A tyrosine at the very end of the target chain marked one edge of the site examined here, which ran from a helix through a loop into a short strand. The target was NACHT, LRR and PYD domains-containing protein 12-like, possibly a single domain of it, and the binder was a 120-residue nanobody. All structures and reported effects came from computational prediction, not measurement.

Target sequence: MLQMSEEPLDELNAMKYNTSYEGRRRLIPAVINCRKALFSGCNLSDQHCEIVSSALQSSNCVLRELDLSNNDLQDSGVKFISDGLKNPNCQLQILRY

Starting nanobody: QVQLQESGGGLVQAGGSLRLSCAASGSTFKFYEVGWYRQAPGKQRELVAHSEDPGEPDYADSVKGRFTISRDNAKNTVYLQMNSLKPEDTAVYYCNAALRNGEGTLIIYWGQGTQVTVSS

Computed backbone of the complex, before any changes:
């Protein structure tokens, strides 16, 4: 269970929190408040990619590493992520998809 | 560790041209996505040109028709050809690139920047 704190999380690994895809996907908005976010194999949709993209464009986002591998993001999902990466506020350093 | 190094900046008269280069040092990585950004004093960093493969390059409206991004994969180098330069183009120019490692992971690097100054 995530404990709210004044400090960003070092790592958010969706596999540690829930056995269901839905429970894991509900963690997507938290990527803005962590340095490393692991969402491999979470059956993510392009709507989740849109949330991630919005976070990447925020100057408040501390995310440095993101794993979206093993999700069928489709062209629209990939486009959302690409738009986020282009934003000058994006601080991401490592990306898997 | 891979580093991106920009070069080719300098002082140029309005209407002139410069070609910026961005080279990845000592790397066998391939450029996947590359972009040129600029930041003028007192302003936010902005996207100037972006290239991904596959796809057509994307440019800021203020530079369309004057600037061209290109790649030379054999040299691990990306270029920005800047023609018809205007004083408004004065800024530090940064390259940003996503490079694919041997495991297929994209690692994203920023260069240290090169100054372009366009005098009127």
């Amino acid at each position: 269970m995530l404990q709210m704190s004044e400090e960003p999380l070092d790592e958010l690994n969706a596999m540690k929190y829930n056995t269901s895809y839905e429970g894991r996907r509900r963690l997507i908005p938290a990527v803005i408040n962590c340095r490393k976010a692991l969402f491999s194999g979470c059956n993510l949709s392009d709507q989740h990619c849109e949330i991630v993209s919005s976070a990447l464009q925020s100057s408040n986002c501390v995310l440095r590493e993101l794993d979206l591998s093993n999700n069928d993001l489709q062209d629209s999902g990939v486009k959302f992520i690409s738009d986020g990466l282009k934003n000058p506020n994006c601080q991401l350093q490592i990306l898997r998809y | 560790q891979v580093q991106l190094q920009e070069s080719g900046g300098g002082l140029v008269q309005a209407g002139g041209s410069l070609r910026l280069s961005c080279a990845a040092s000592g790397s066998t990585f391939k450029f996947y996505e590359v972009g040129w950004y600029r930041q003028a004093p007192g302003k936010q960093r902005e996207l100037v040109a972006h290239s991904e493969d596959p796809g057509e390059p994307d440019y800021a409206d203020s530079v369309k028709g004057r600037f061209t991004i290109s790649r030379d994969n054999a040299k691990n180098t990306v270029y920005l050809q800047m023609n018809s330069l205007k004083p408004e183009d004065t800024a530090v120019y940064y390259c940003n690139a996503a490079l694919r490692n041997g495991e297929g992971t994209l690692i994203i690097y920023w260069g240290q920047g090169t100054q372009v100054t366009v005098s009127s």

Residues were numbered sequentially along each chain, not by an antibody scheme. In the starting model, the binder's CDR3 lay along the target strand, with backbone hydrogen bonds from Leu106 to target Leu95 and from Ile108 to target Gln93. Binder Tyr37, His50 and Asp58 surrounded target Lys86 on the helix, while framework Tyr37 and Arg45 rested against target Pro88. Every change was made in the binder, on the running best.

## Mutant 1: Y32L

Tyr32 in CDR1 hydrogen-bonded to target Tyr97. Y32L left the predicted interaction about the same. Leucine made no steady contact, but binder Arg100 now bonded to Tyr97, perhaps compensating. The starting design remained the running best.

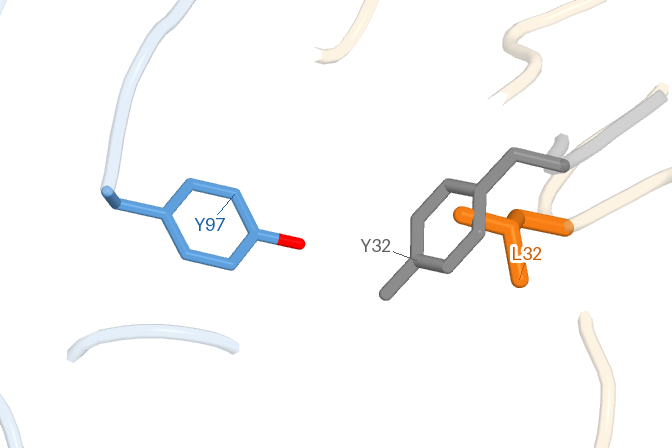
Y32L near target Tyr97, with the old side chain gray, the new one orange and target residues blue. Only one of the repeated predictions is pictured each time, with dashes for its possible hydrogen bonds; a bond that most other predictions lack is treated as absent in the text.

## Mutant 2: T105I+I108K

In CDR3, Thr105 hydrogen-bonded to and lay against target Arg96, while Ile108 contacted target Leu92 and Gln93. T105I+I108K seemed unfavorable to predicted binding and was dropped. No reliable pose emerged. A charged lysine might suit the nonpolar Leu92 poorly, but the two changes were not separated.

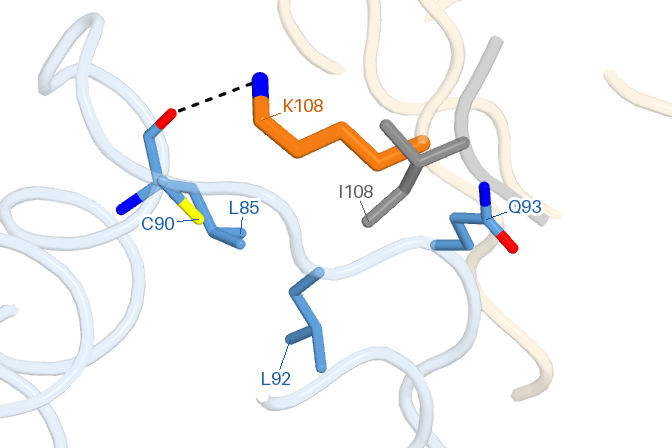
I108K with target Leu85, Cys90, Leu92 and Gln93.

## Mutant 3: G104R

Gly104 in CDR3 had no steady target contact. G104R was expected to strengthen the complex greatly and became the running best. Arginine lay against target Tyr97 and hydrogen-bonded to its backbone, including a backbone-to-backbone bond. Binder Glu33 gained contact with target Ser82, and Ile107 with target Ile94, while Tyr32 released Tyr97. The gain probably came from extending the strand pairing and covering the aromatic ring with a long side chain.

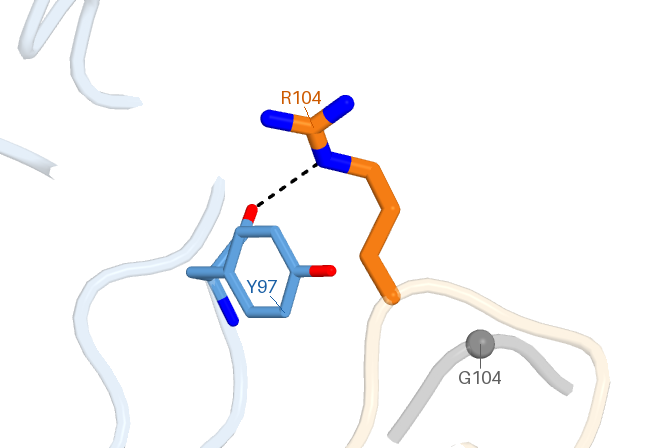
G104R beside target Tyr97, with the old binder laid onto the new pose.

## Mutant 4: E33D+E52W+R104Y+T105L

Glu33 in CDR1 and Glu52 in CDR2 hydrogen-bonded to target Ser82, Arg104 held target Tyr97, and Thr105 only grazed the strand. With all four replaced, predicted binding was far poorer, and the mutant was discarded. It could not be placed with confidence, possibly because helix and strand contacts were disturbed together.

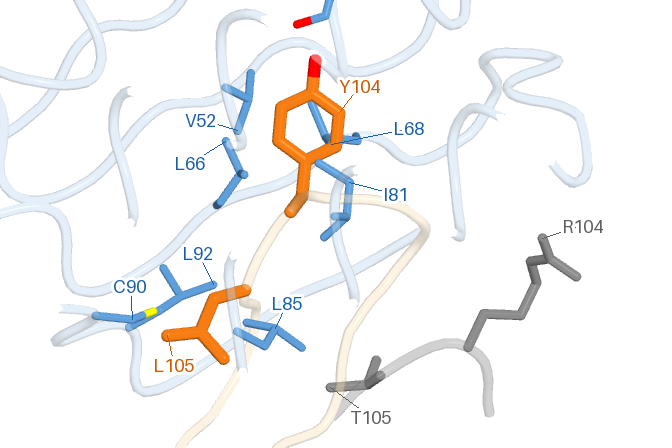
R104Y+T105L laid onto the earlier design's pose, with target residues including Leu66, Leu68, Ile81, Leu85 and Leu92.

## Mutant 5: V34A+P54D+G102S+I107L

Val34, Pro54 and Gly102, one in each CDR, had no steady target contacts, whereas Ile107 rested on target Ile94. The set strengthened the predicted interaction and became the running best. Leu107 still met Ile94, and the other three made no lasting contact. Binder Tyr32 now touched target Ser82, Glu33 traded its Ser82 hydrogen bond for contact with target Leu85, and Glu52 approached the like-charged target Asp83. These shifts did not clearly explain the gain.

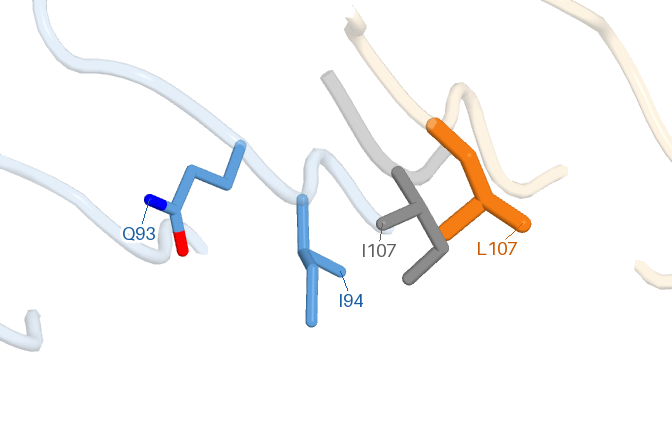
I107L with target Gln93 and Ile94.

## Mutant 6: E33S+N101A

Glu33 lay against target Ser82 and Leu85, and Asn101 in CDR3 had no steady partner. E33S+N101A appeared favorable to modelled binding and was carried forward as the running best. Neither new residue held the target. Binder Tyr32 now hydrogen-bonded to Ser82, Glu52 no longer sat near target Asp83, and Arg104 lost one bond to the target Tyr97 backbone. Removing a charge beside Leu85 and easing repulsion may have helped, although neither change was tested alone.

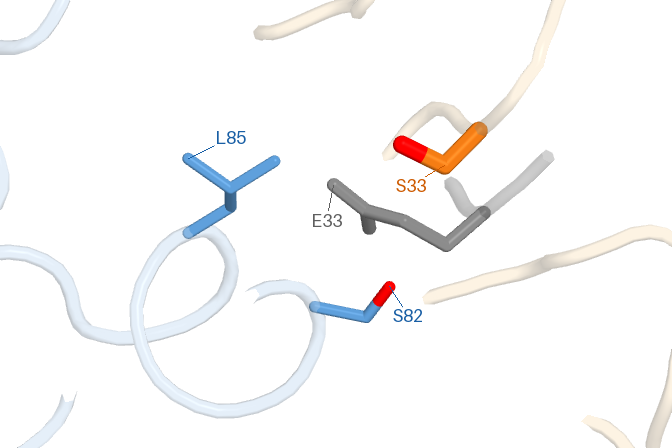
E33S with target Ser82 and Leu85.

## Mutant 7: T105Y

Thr105 rested against target Arg96. T105Y was expected to leave the complex essentially unchanged and was not kept. Tyrosine reached both Arg96 and target Ile94, but binder Ile108 lost its contact with Ile94, so one contact may simply have replaced another.

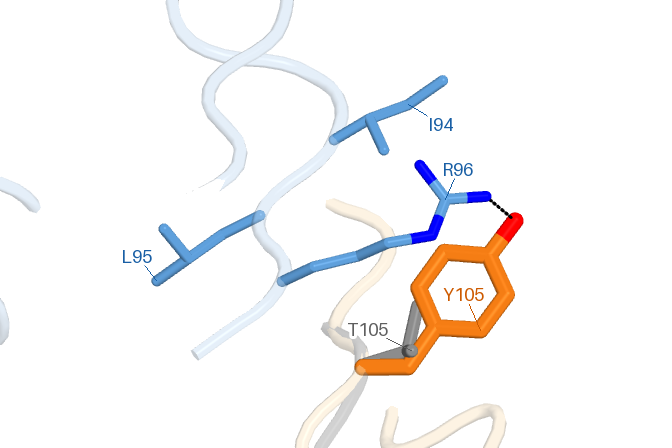
T105Y with target Ile94, Leu95 and Arg96.

## Mutant 8: D58T

Asp58 in CDR2 formed a salt bridge with target Lys86. With D58T, binding was likely to be comparable, and the running best stood. Threonine scarcely reached the lysine. The salt bridge therefore seemed dispensable, as ion pairs competing with water often are.

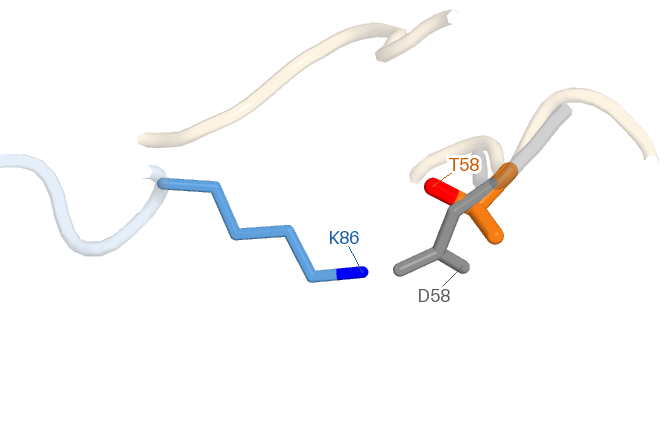
D58T beside target Lys86.

## Mutant 9: Y32F+E103W+L106F+L107F

Tyr32 bonded to target Ser82, and Glu103 grazed target Tyr97. Leu106 lay on target Leu95 and Tyr97, and Leu107 on target Ile94. The four changes weakened the predicted interaction and were dropped. Phe32 lacked the hydroxyl for Ser82, Trp103 found no steady partner, and Phe107 retained Ile94. Phe106 kept its backbone bond but lost packing on Leu95, a plausible contributor. Binder Arg100 also released Tyr97, and Ile108 released Ile94.

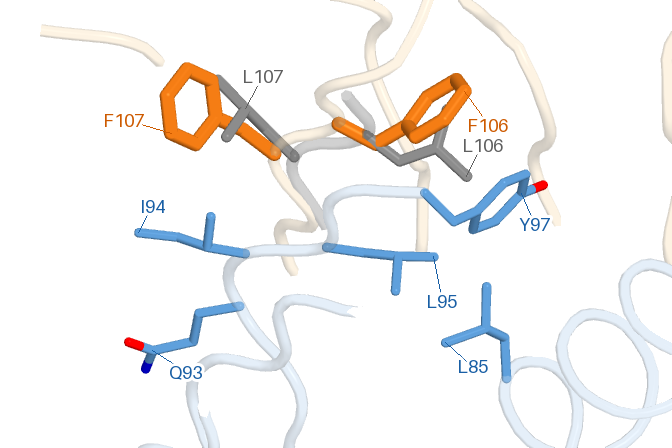
L106F+L107F with target Leu85, Gln93, Ile94, Leu95 and Tyr97.

## Mutant 10: D58Q+R100Y+L106T+L107F

Asp58 paired with target Lys86, Arg100 in CDR3 bonded to target Tyr97, and Leu106 and Leu107 covered the strand. The combination seemed highly unfavorable to predicted binding and was rejected. Gln58 hydrogen-bonded to Lys86 and Phe107 still met target Ile94, but Tyr100 made no steady contact and Thr106 kept only its backbone bond. Binder Arg104 also stopped packing on Tyr97. Uncovering the strand's end probably outweighed new bonds from binder Glu52 to target Ser82 and Lys86.

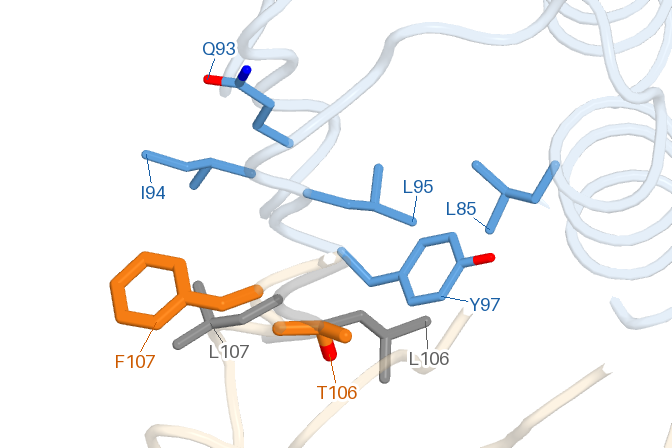
L106T+L107F with target Leu85, Gln93, Ile94, Leu95 and Tyr97.

## Mutant 11: Y32L+L107M

Tyr32 hydrogen-bonded to target Ser82, and Leu107 contacted target Ile94. Y32L+L107M was expected to weaken the complex and was not kept. Met107 preserved its contact, Leu32 made none, and binder Glu52 again neared target Asp83. New contacts from binder Glu103 to target Tyr97 and from Trp110 to target Pro88 evidently did not compensate. Y32L had been neutral earlier, so either Tyr32 mattered more with Ser82 as its partner or methionine carried a cost.

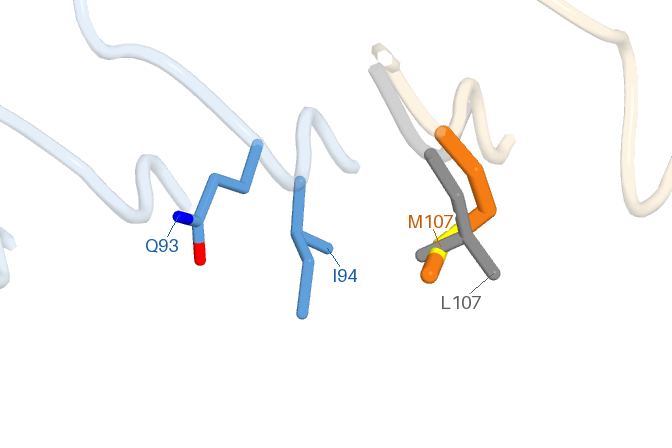
L107M with target Gln93 and Ile94.

## Mutant 12: D58L+R104D+T105S+L106H

Asp58 paired with target Lys86, while Arg104, Thr105 and Leu106 lay against target Tyr97, Arg96 and Leu95, respectively. With these changes, binding was likely to be much poorer, and the running best stood. Leu58 touched Lys86 and the backbone pairing survived. However, Asp104 no longer covered Tyr97, Ser105 only brushed the strand, and His106 lost packing on Leu95. Backbone bonds alone were apparently insufficient.

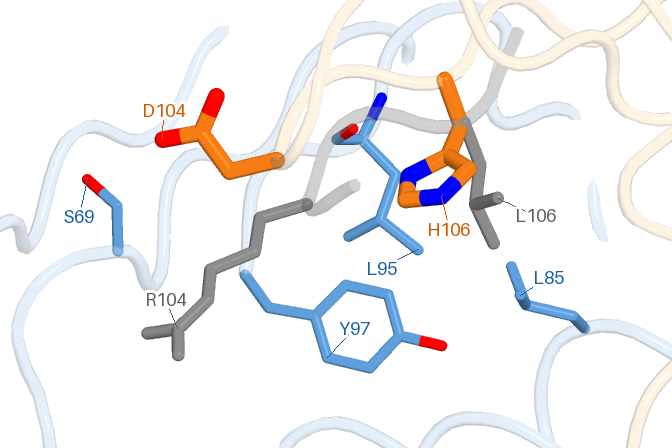
R104D+L106H with target Ser69, Leu85, Leu95 and Tyr97.

## Mutant 13: H50Q+E103M+R104L+L106F

His50 in CDR2 touched target Lys86, Glu103 grazed target Tyr97, Arg104 lay against that tyrosine, and Leu106 covered target Leu95 and Tyr97. The set greatly weakened the predicted interaction and was discarded. Gln50 still met Lys86, and Met103 had no steady partner. Leu104 and Phe106 kept their backbone bonds but lost packing on Tyr97 and Leu95, respectively, a recurring pair of losses that may explain the decline.

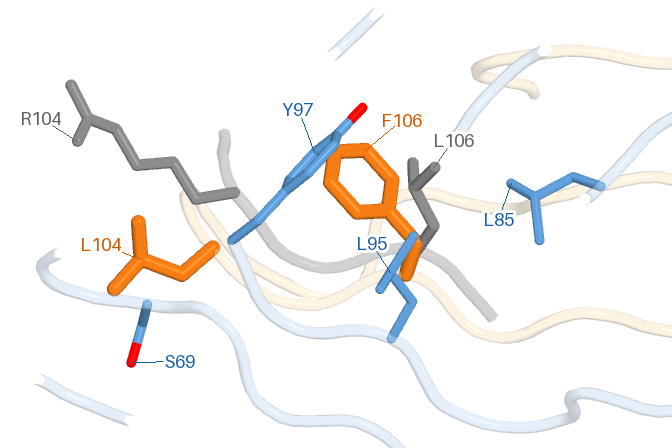
R104L+L106F with target Ser69, Leu85, Leu95 and Tyr97.

## Mutant 14: L106Y

Leu106 bonded to the backbone of target Leu95 and nestled against Leu95 and Tyr97. L106Y alone appeared unfavorable to modelled binding and was dropped. Tyrosine retained the backbone bond and Tyr97 contact but, like phenylalanine, histidine and threonine, did not pack on Leu95. Binder Tyr32, Arg100 and Ile108 also lost contacts, while Glu52 gained a bond to target Ser82. Leucine's branched, nonpolar shape probably fitted this spot best.

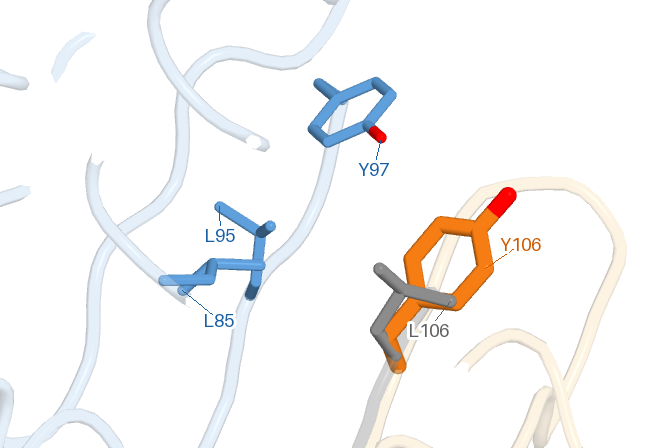
L106Y with target Leu85, Leu95 and Tyr97.

## Mutant 15: H50W+I108Y

His50 lay against target Lys86, and Ile108 contacted target Leu92, Gln93 and Ile94. H50W+I108Y was expected to weaken the complex greatly and was rejected. Trp50 still touched Lys86, while Tyr108 kept its backbone bond and exchanged Ile94 for target Leu85. Crowding by the larger rings was possible, but the contacts did not explain so large a loss.

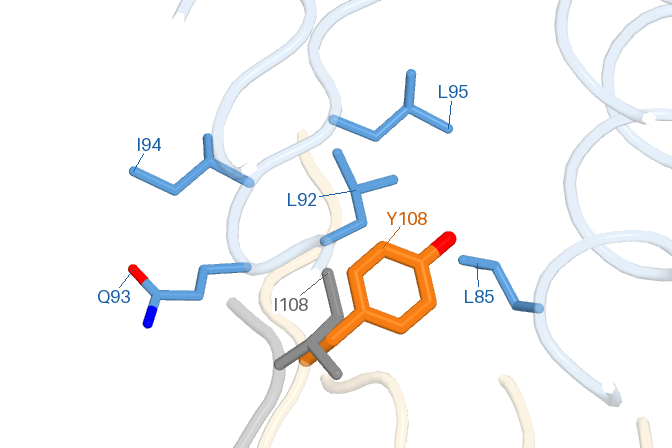
I108Y with target Leu85, Leu92, Gln93, Ile94 and Leu95.

## Mutant 16: R104Q+T105Y+L107F+I108T

These four CDR3 residues lined the target from Leu92 to Tyr97. With all four changed, predicted binding was far poorer, and the mutant was discarded. No dependable pose was obtained. T105Y had been tolerated alone, so the other changes were likelier causes, particularly at the backbone-paired positions 104 and 108.

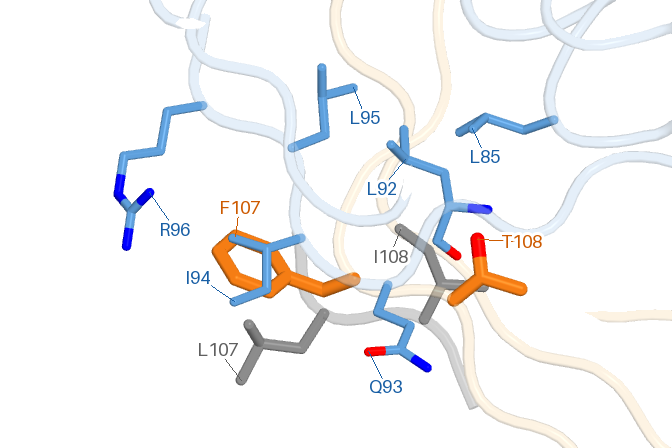
L107F+I108T laid onto the earlier design's pose, with target Leu85 and Leu92 through Arg96.

## Mutant 17: L107I

Leu107 rested on target Ile94. L107I, restoring the starting residue, left the predicted interaction about the same and was not kept. Isoleucine only brushed target Gln93. The Ile94 contact thus seemed minor, and I107L was probably not the main source of the gain in mutant 5.

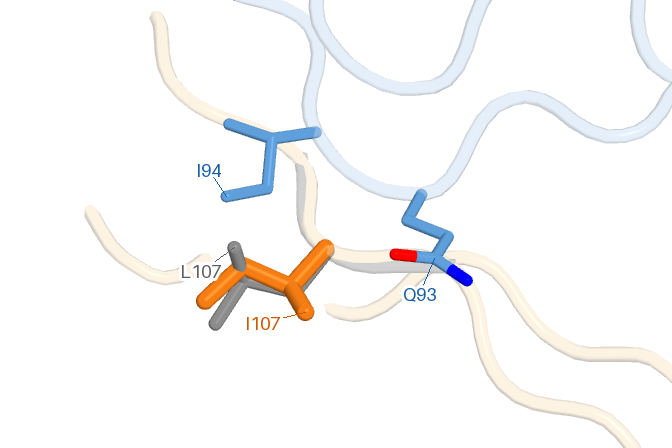
L107I with target Gln93 and Ile94.

## The final design and the target's preferences

The best design was mutant 6, carrying E33S+V34A+P54D+N101A+G102S+G104R+I107L. Its interface was modelled with confidence, and its predicted binding was far better than the start's.

Final nanobody: QVQLQESGGGLVQAGGSLRLSCAASGSTFKFYSAGWYRQAPGKQRELVAHSEDDGEPDYADSVKGRFTISRDNAKNTVYLQMNSLKPEDTAVYYCNAALRASERTLLIYWGQGTQVTVSS

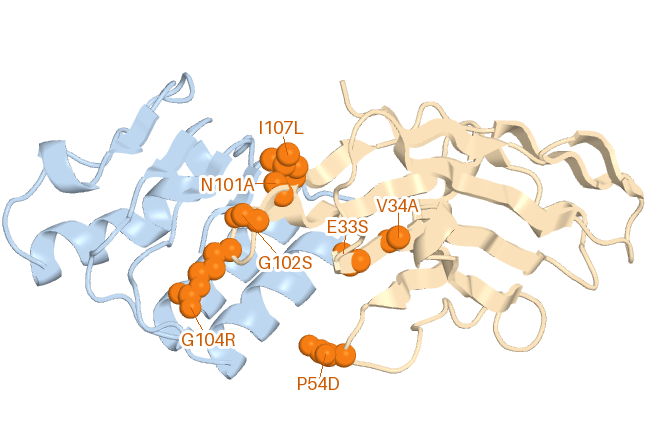
The final complex, target pale blue and binder pale orange, with side chains that differ from the start as orange spheres.

The predictions favored a CDR3 paired with the target's edge, with binder positions 104, 106 and 108 bonding to the backbones of target Tyr97, Leu95 and Gln93. Side chains mattered too: a long arginine at 104 against Tyr97, leucine at 106 against Leu95 and Tyr97, and, on evidence from combined changes only, isoleucine at 108 against target Leu92 and Ile94.

Near the helix, the favored design had tyrosine at 32 bonding to target Ser82 and a small, neutral residue at 33. Binder Tyr37, Leu47, His50 and Asp58 surrounded target Lys86, although the salt bridge appeared optional. Position 105 tolerated tyrosine, and 107 either leucine or isoleucine.

The predictions argued against rings or small polar residues at 106, against replacing Arg104 or Ile108, and against altering several strand-facing residues at once. Apart from L106Y, those warnings rested on mutants with several changes.